# Refining a minibinder against thymidylate kinase

The target is a bacterial thymidylate kinase.

Target sequence: MTTHTHQSRPGQFITLEGTEGGGKSTNLVFIQQWLQDKGLEVVVTREPGGTPISEAVRQILLDPNYNEMTVETELLLMFAARNQHIQQIILPALADGKWVVSDRFTDASYAYQGGARGMDYQRIAQLEDWVQQGFVPEMTFVFDLPIEEGLRRVAARSNLTGQAIDRFEQEQAAFFEKVRSAYLYRAHQAPARYQVLDASQPLSNVQAQIHTRLTQLLAEVVD

Starting binder sequence: MSIEEIFEEILKLFKEAEGKGTPEDYEKLIRIYERKVEFVDDENEEEAEEALERLEKAYDILFG

Folding the sequences together gives this model.
């Protein structure tokens, strides 16, 4: 615990969301550097993970021997990892005045377990309320990537054909559209907290938008 | 490794699976892939390589 008593403001919690390939890791580094250049202390973390307990949960989720895991079990494990991550890493850092940037948070559960895997949003909301008790990010960047066309181009160029391949392609297109739609739906419900970014744009354009939004957020906090 | 490179390797696994297993086995492999995509940073080369190794192991469990 710090011994100095001149706390002016708690830190801010920023999250990055979106499907794979949207540039979240690259832009997380950009956001971290941007904040550090402003003299802020930044904790960079991810979900599921960030603590030894949460990393152990991540290994259960990733273990190919547990292929029969239900969506309910998945969701409960995600929120167990999330609770430990909040209590051990996120809240203490924010209370110490540090900013936290997390690669994914609760929006991912709505997008993947909810939108893509069919879990009732109200059940997710009950867990969110129980674990977070109103704790939410101050800002969420959604990296929106319409990647199904790229996947179709790779499949066509592979010269691979078959019923299993056709089924995989059809299921992946549907899966990513459900994830994407869930993220966009959530952003529409709380537009002040979300910044949706077109991840298909050149990196410099995406980063210019991040710069603008971070500038606005920092101005609100200082004021 | 790019998401397109990961996708291409998965197509090869599904091609190898053609004519093997049940429709449920194929659904399990798809769900394993979807879980890997959710939880693995494909911009991290070590994590991407580990994810592919786990998918190959899942293939062997289901179809080997």
């Amino acid at each position: 615990m710090t011994t100095h008593t001149h706390q002016s403001r708690p830190g801010q919690f920023i999250t990055l969301e979106g499907t794979e390939g949207g540039g979240k890791s690259t832009n997380l580094v950009f956001i971290q550097q941007w904040l550090q250049d402003k003299g802020l202390e930044v904790v960079v973390t991810r979900e599921p993970g960030g603590t030894p307990i949460s990393e152990a949960v991540r290994q259960i989720l990733l273990d190919p021997n547990y292929n029969e895991m239900t969506v309910e079990t998945e969701l409960l494990l995600m929120f167990a990892a999330r609770n430990q991550h909040i209590q051990q890493i996120i809240l203490p850092a924010l209370a110490d005045g540090k900013w936290v940037v997390s690669d994914r948070f609760t929006d991912a559960s709505y997008a993947y377990q909810g939108g893509a895997r069919g879990m009732d949003y109200q059940r997710i909301a009950q867990l969110e309320d129980w674990v977070q008790q109103g704790f939410v990010p101050e800002m969420t960047f959604v990296f929106d990537l319409p990647i199904e066309e790229g996947l179709r181009r790779v499949a066509a160029r592979s010269n691979l054909t078959g019923q299993a391949i056709d089924r995989f392609e059809q299921e992946q297109a549907a899966f990513f559209e459900k994830v994407r739609s869930a993220y966009l739906y959530r952003a529409h419900q709380a537009p002040a907290r979300y910044q949706v970014l077109d991840a298909s744009q050149p990196l410099s354009n995406v980063q210019a938008q991040i710069h603008t939004r971070l500038t606005q957020l920092l101005a609100e906090v200082v004021d | 490794m790019s998401i397109e490179e990961i996708f291409e390797e998965i197509l090869k696994l599904f091609k190898e699976a053609e004519g093997k297993g049940t429709p449920e086995d194929y659904e399990k492999l798809i769900r394993i892939y979807e879980r890997k995509v959710e939880f693995v940073d494909d911009e991290n080369e070590e994590e991407a390589e580990e994810a592919l190794e786990r998918l190959e192991k899942a293939y062997d469990i289901l179809f080997g």

All structures here are computed models, and all binding outcomes are predictions drawn from them, not measurements.

## 1. F39Q/R54V

With F39Q/R54V in the binder, the modelled interface deteriorates sharply. Binder F39 originally nestles among target P48, L61, L62 and M78, while binder R54 hydrogen-bonds to target Q59. The mutant cannot be placed reliably. Polar glutamine probably suits that greasy pocket poorly, though either mutation could be responsible. The starting design remains the running best.

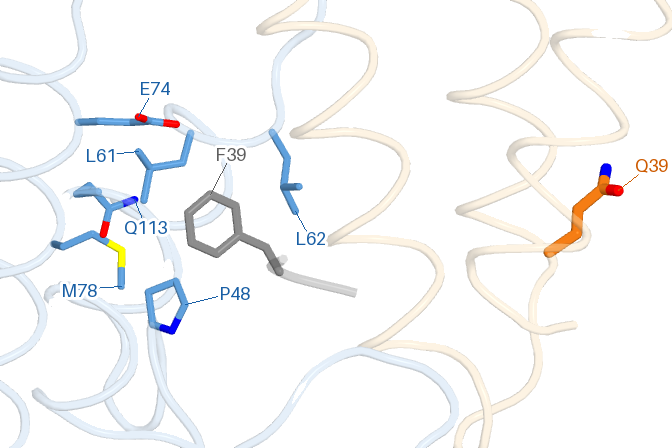
F39Q overlaid on the earlier pose, with the old side chain gray, the new one orange and target residues, including P48, L61, L62 and M78, blue. These views use one predicted model apiece and draw its polar contacts as dashes; a bond that most other predictions lack is treated as absent in the text.

## 2. E18I

E18I is predicted to diminish binding greatly. In the running best, this loop glutamate hydrogen-bonds to the backbone of target Q163 and A164. An isoleucine side chain cannot do so, which may explain the loss, although the mutant's position is uncertain.

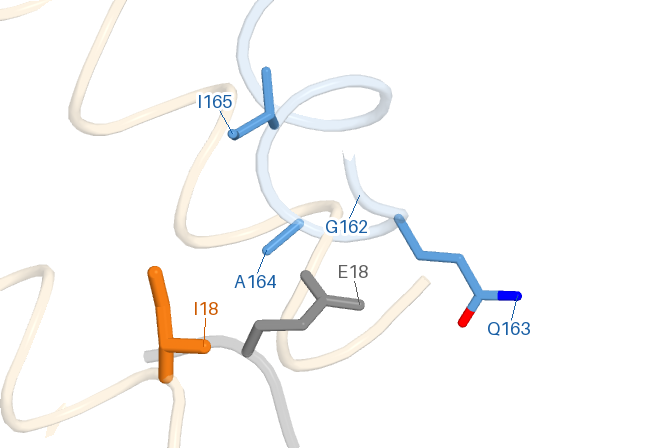
E18I overlaid on the earlier pose, beside target G162, Q163 and A164.

## 3. I32P

I32P comes out far behind in the prediction. Binder I32 lies in helix 2, against target N67. No dependable pose emerges, but proline lacks the backbone hydrogen that a helix needs, so it plausibly distorts a segment carrying much of the interface.

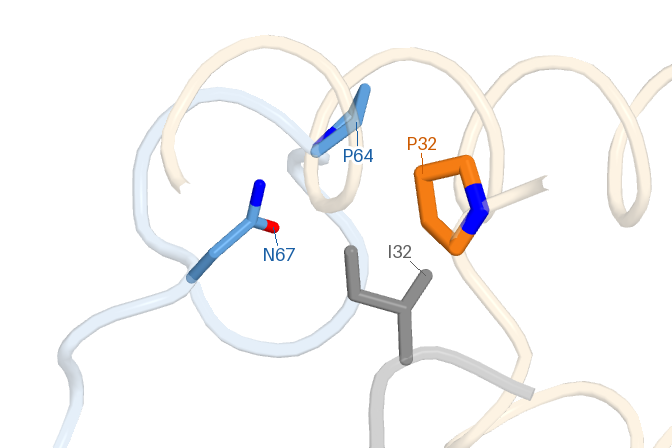
I32P superimposed on the earlier pose, near target P64 and N67.

## 4. K15V/E18N/I30E

K15V/E18N/I30E is predicted to bind more weakly. Binder K15 and E18 normally hydrogen-bond to the target backbone between T161 and A164, and binder I30 rests on target F168 and E171. Glutamate may be unwelcome beside those aromatic and acidic neighbors, but the new contacts are unresolved and the mutations' effects cannot be separated.

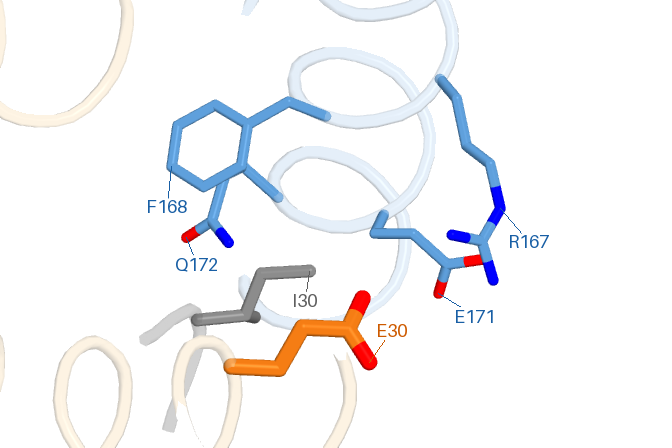
I30E with target R167, F168, E171 and Q172.

## 5. L11F/F14I/E47K

L11F/F14I/E47K is computed to be unfavorable. Binder L11 and F14, on helix 1, both touch target F168, while binder E47, on helix 3, forms salt bridges with target R46 and R58. Lysine could repel those arginines, and the reshaped hydrophobic pair could fit less well; the model is too uncertain to tell.

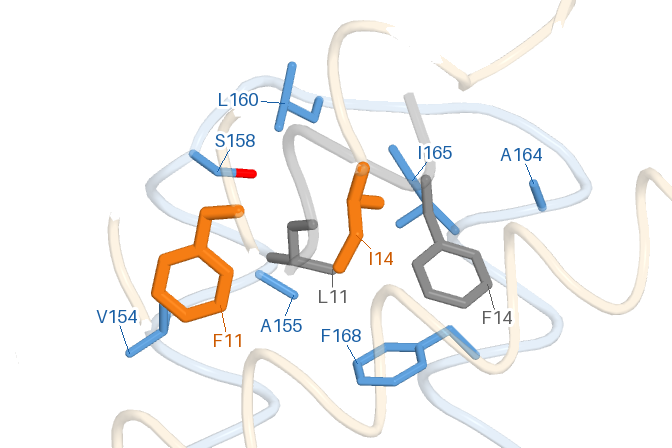
L11F/F14I overlaid on the earlier pose, near target A155, I165 and F168.

## 6. E34Y/R35S/V40L

For E34Y/R35S/V40L, the modelled interface deteriorates severely. In the running best, binder E34 lies against target F175, binder R35 pairs with target E74, and binder V40 only grazes the surface. Serine cannot keep that salt bridge and the other replacements add bulk, but without a trustworthy pose the cause stays open.

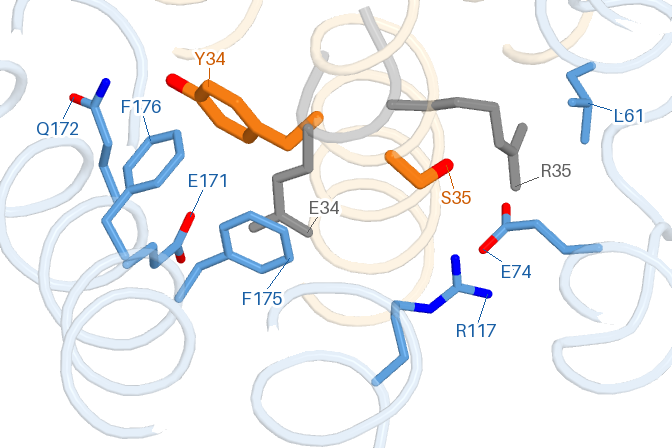
E34Y/R35S near target E74, R117 and F175.

## 7. L11F/E34L

L11F/E34L comes out behind in the prediction. It enlarges a binder residue facing target A155 and F168 and removes a negative charge near target R117. Crowding or lost attraction might contribute, though the mutant has no well-defined placement. The starting design is still the running best.

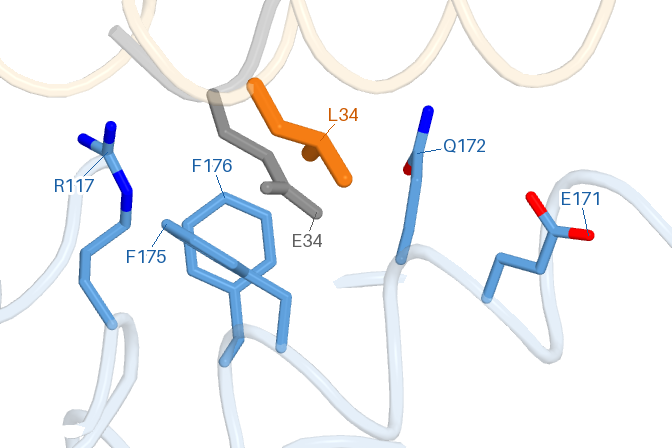
E34L near target R117, Q172 and F175.

## 8. E38M

E38M is predicted to boost binding and becomes the running best. Binder E38, in helix 2, has a salt bridge to target R117 and a hydrogen bond to Q113, but also sits near the target's negatively charged E74. Methionine gives up those side-chain bonds, keeps the packing against target Y112 and the backbone hydrogen bond to R104, and adds a backbone bond to target E20. Relieving repulsion in this tight spot seems to be worth more than the polar contacts lost.

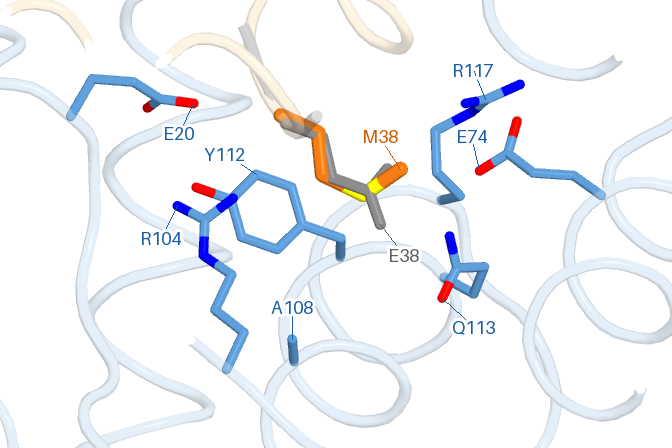
E38M among target E20, E74, R104, Y112, Q113 and R117.

## 9. L11K

L11K leaves predicted binding essentially unchanged and is not kept. Binder L11 touches target A155, F168 and E169. Lysine loses the A155 contact, still lies against F168 and forms a salt bridge with E169. Its long hydrocarbon stem and charged tip apparently make this an even trade.

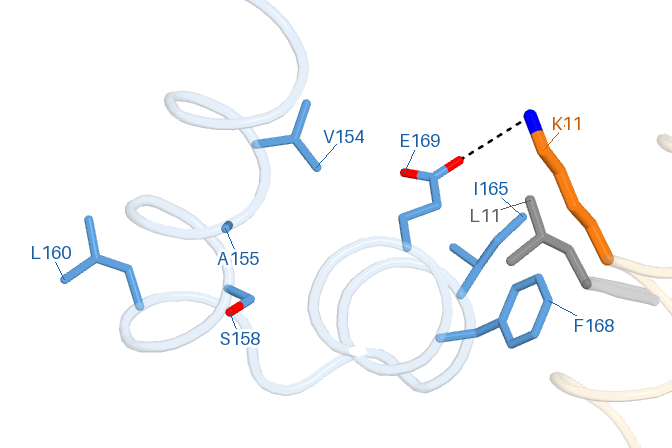
L11K beside target A155, F168 and E169.

## 10. F7Y/F39L

With F7Y/F39L, the modelled interface improves greatly, and both mutations are carried forward. Binder F7 is well seated against target L151, V154 and F168, whereas tyrosine only skims the target in this model. Binder L39 keeps phenylalanine's contacts with target P48, L61, L62 and M78, and nearby binder M38 and V40 gain packing. The smaller leucine may let this region settle better, but the contacts do not explain so large a gain, and neither mutation is tested alone.

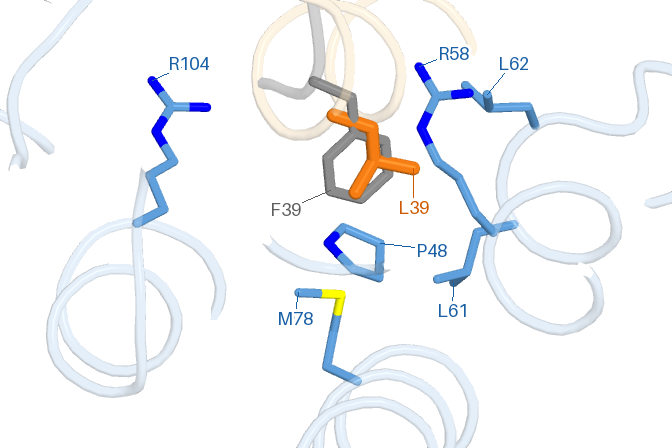
F39L among target P48, L61, L62 and M78.

## 11. E34R/L39F

E34R/L39F is predicted to bind far more weakly. In the running best, binder E34 now forms a salt bridge with target R117. Arginine pairs with target E171 instead, and the binder shifts. The restored phenylalanine touches the same target residues as leucine. Charge reversal, extra bulk in the pocket, or both could account for the decline.

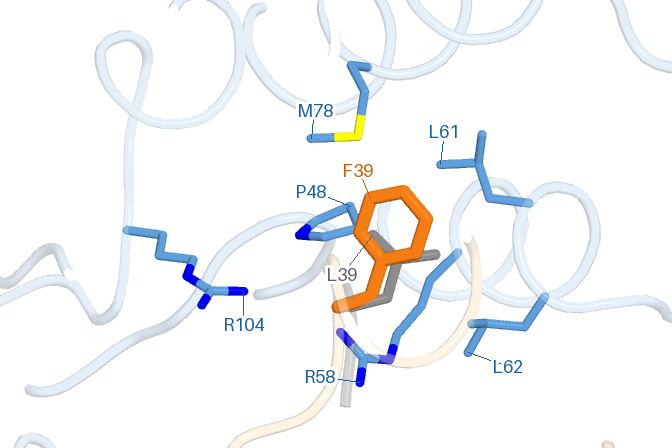
L39F surrounded by target P48, L61, L62 and M78.

## 12. E34D/L39F

E34D/L39F is computed to be strongly unfavorable. Aspartate keeps the charge and the contacts with target Q172 and F175, yet loses the salt bridge to R117, presumably because it is shorter. Phenylalanine here loses contact with target L61. This mutant and the previous one hint that leucine fits better, but both also break that salt bridge.

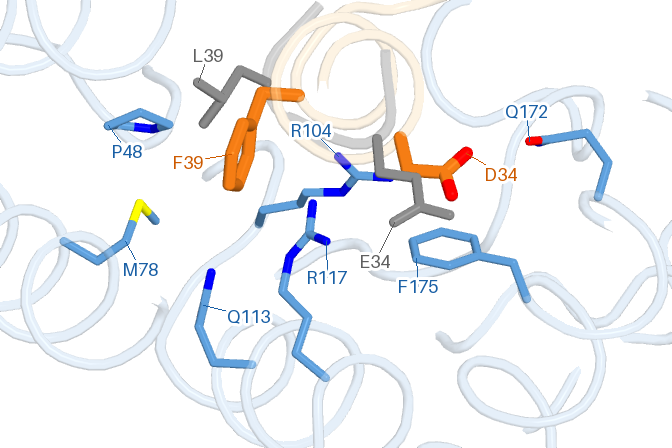
E34D/L39F with target P48, M78, R117, Q172 and F175.

## 13. E8D/E43H/R54H

E8D/E43H/R54H falls far behind in the prediction. Binder E43, in a loop, hydrogen-bonds to the backbone of target K24, S25 and T26; histidine merely touches S25. This stretch resembles a phosphate-binding loop, whose backbone amides welcome an anion, so losing the carboxylate is a likely cost. However, binder H54 also loses arginine's hydrogen bond to target Q59. Binder position 8 has little contact either way.

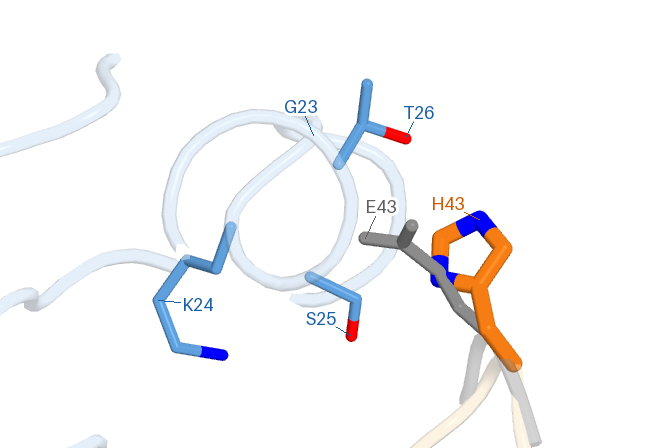
E43H beside target G23, K24, S25 and T26.

## 14. F14L/K36E/V40T

F14L/K36E/V40T is predicted to bind more tightly and becomes the running best. Binder L14 preserves the contact with target F168. K36E removes a salt bridge to target E20, and V40T gives up packing against target L62. Elsewhere, binder I3, E4 and Y7 gain contacts with target E20, V154 and L151, respectively. The local changes do not explain the gain, which may reflect better seating of helix 1.

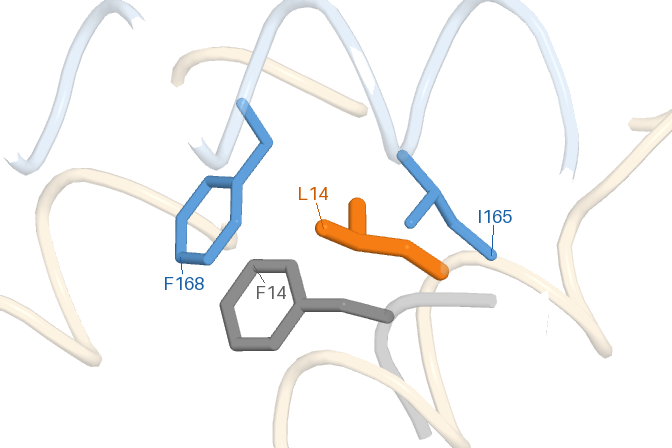
F14L next to target I165 and F168.

## 15. E34M/D41E/E43H

E34M/D41E/E43H is predicted to diminish binding. Methionine adds contact with target F176 but forfeits the salt bridge to R117. D41E trades a hydrogen bond to target S25 for a salt bridge to R46, while approaching the target's acidic D103. Histidine again loses the bonds to the target backbone at K24 to T26. The new contacts apparently fail to repay these losses.

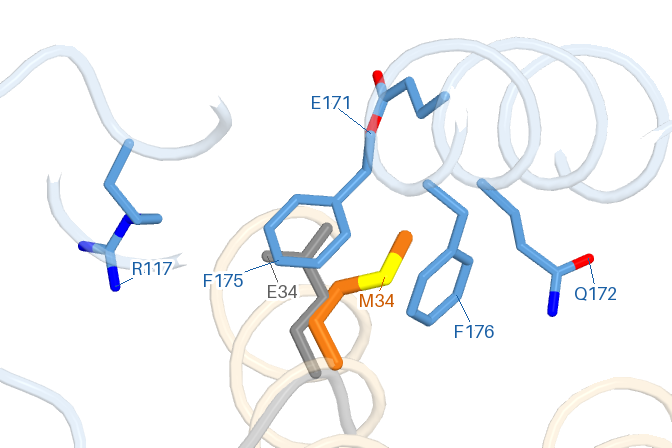
E34M near target R117, Q172, F175 and F176.

## 16. E27D

E27D comes out level in the prediction and is not adopted. Binder E27, in helix 2, has no consistent partner, whereas aspartate forms a salt bridge with target R167. Such a pair at the interface's edge may add little because water competes for both charges.

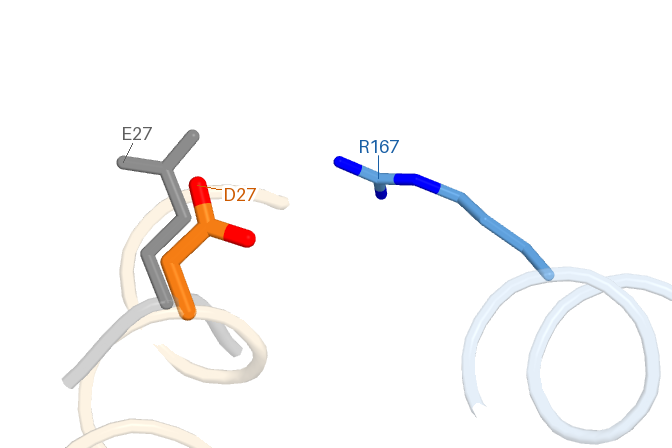
E27D beside target R167.

## What this target wants from a binder

The best design overall is mutant 14, which carries F7Y/F14L/K36E/E38M/F39L/V40T. Its interface is modelled with confidence, and it is predicted to bind far more tightly than the starting design.

Final sequence: MSIEEIYEEILKLLKEAEGKGTPEDYEKLIRIYEREVMLTDDENEEEAEEALERLEKAYDILFG

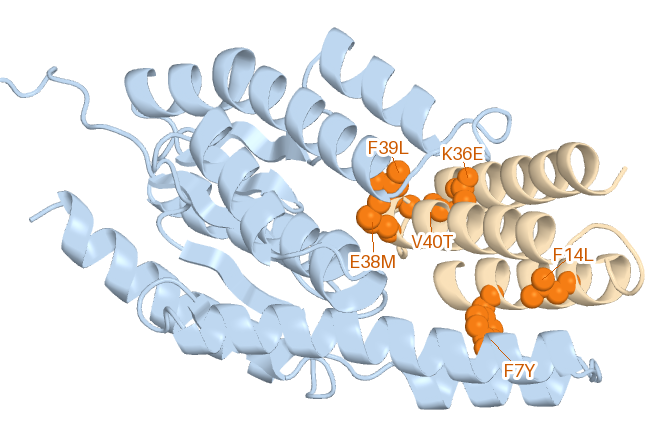
The final complex, with the target pale blue, the binder pale orange and side chains that differ from the start shown as orange spheres.

The predictions favor hydrophobic side chains at the end of binder helix 2. Methionine at 38, against target Y112 and E74, is the only gain traced to a single mutation. At 39, leucine appears to suit the pocket formed by target P48, L61 and L62. Binder Y7, I10, L11, L14, I30 and Y33 cover target F168, with lysine tolerated at 11.

Around this core, the models favor glutamate at binder 34 for target R117, at 43 for the target backbone from K24 to T26, and at 47 for target R46 and R58, although each is replaced only alongside other mutations.

The predictions argue against proline within helix 2, isoleucine at binder 18 and an acid at 38, and more tentatively against a polar side chain at 39. They also suggest that an added salt bridge need not help: the surroundings of a charge matter as much as its partner.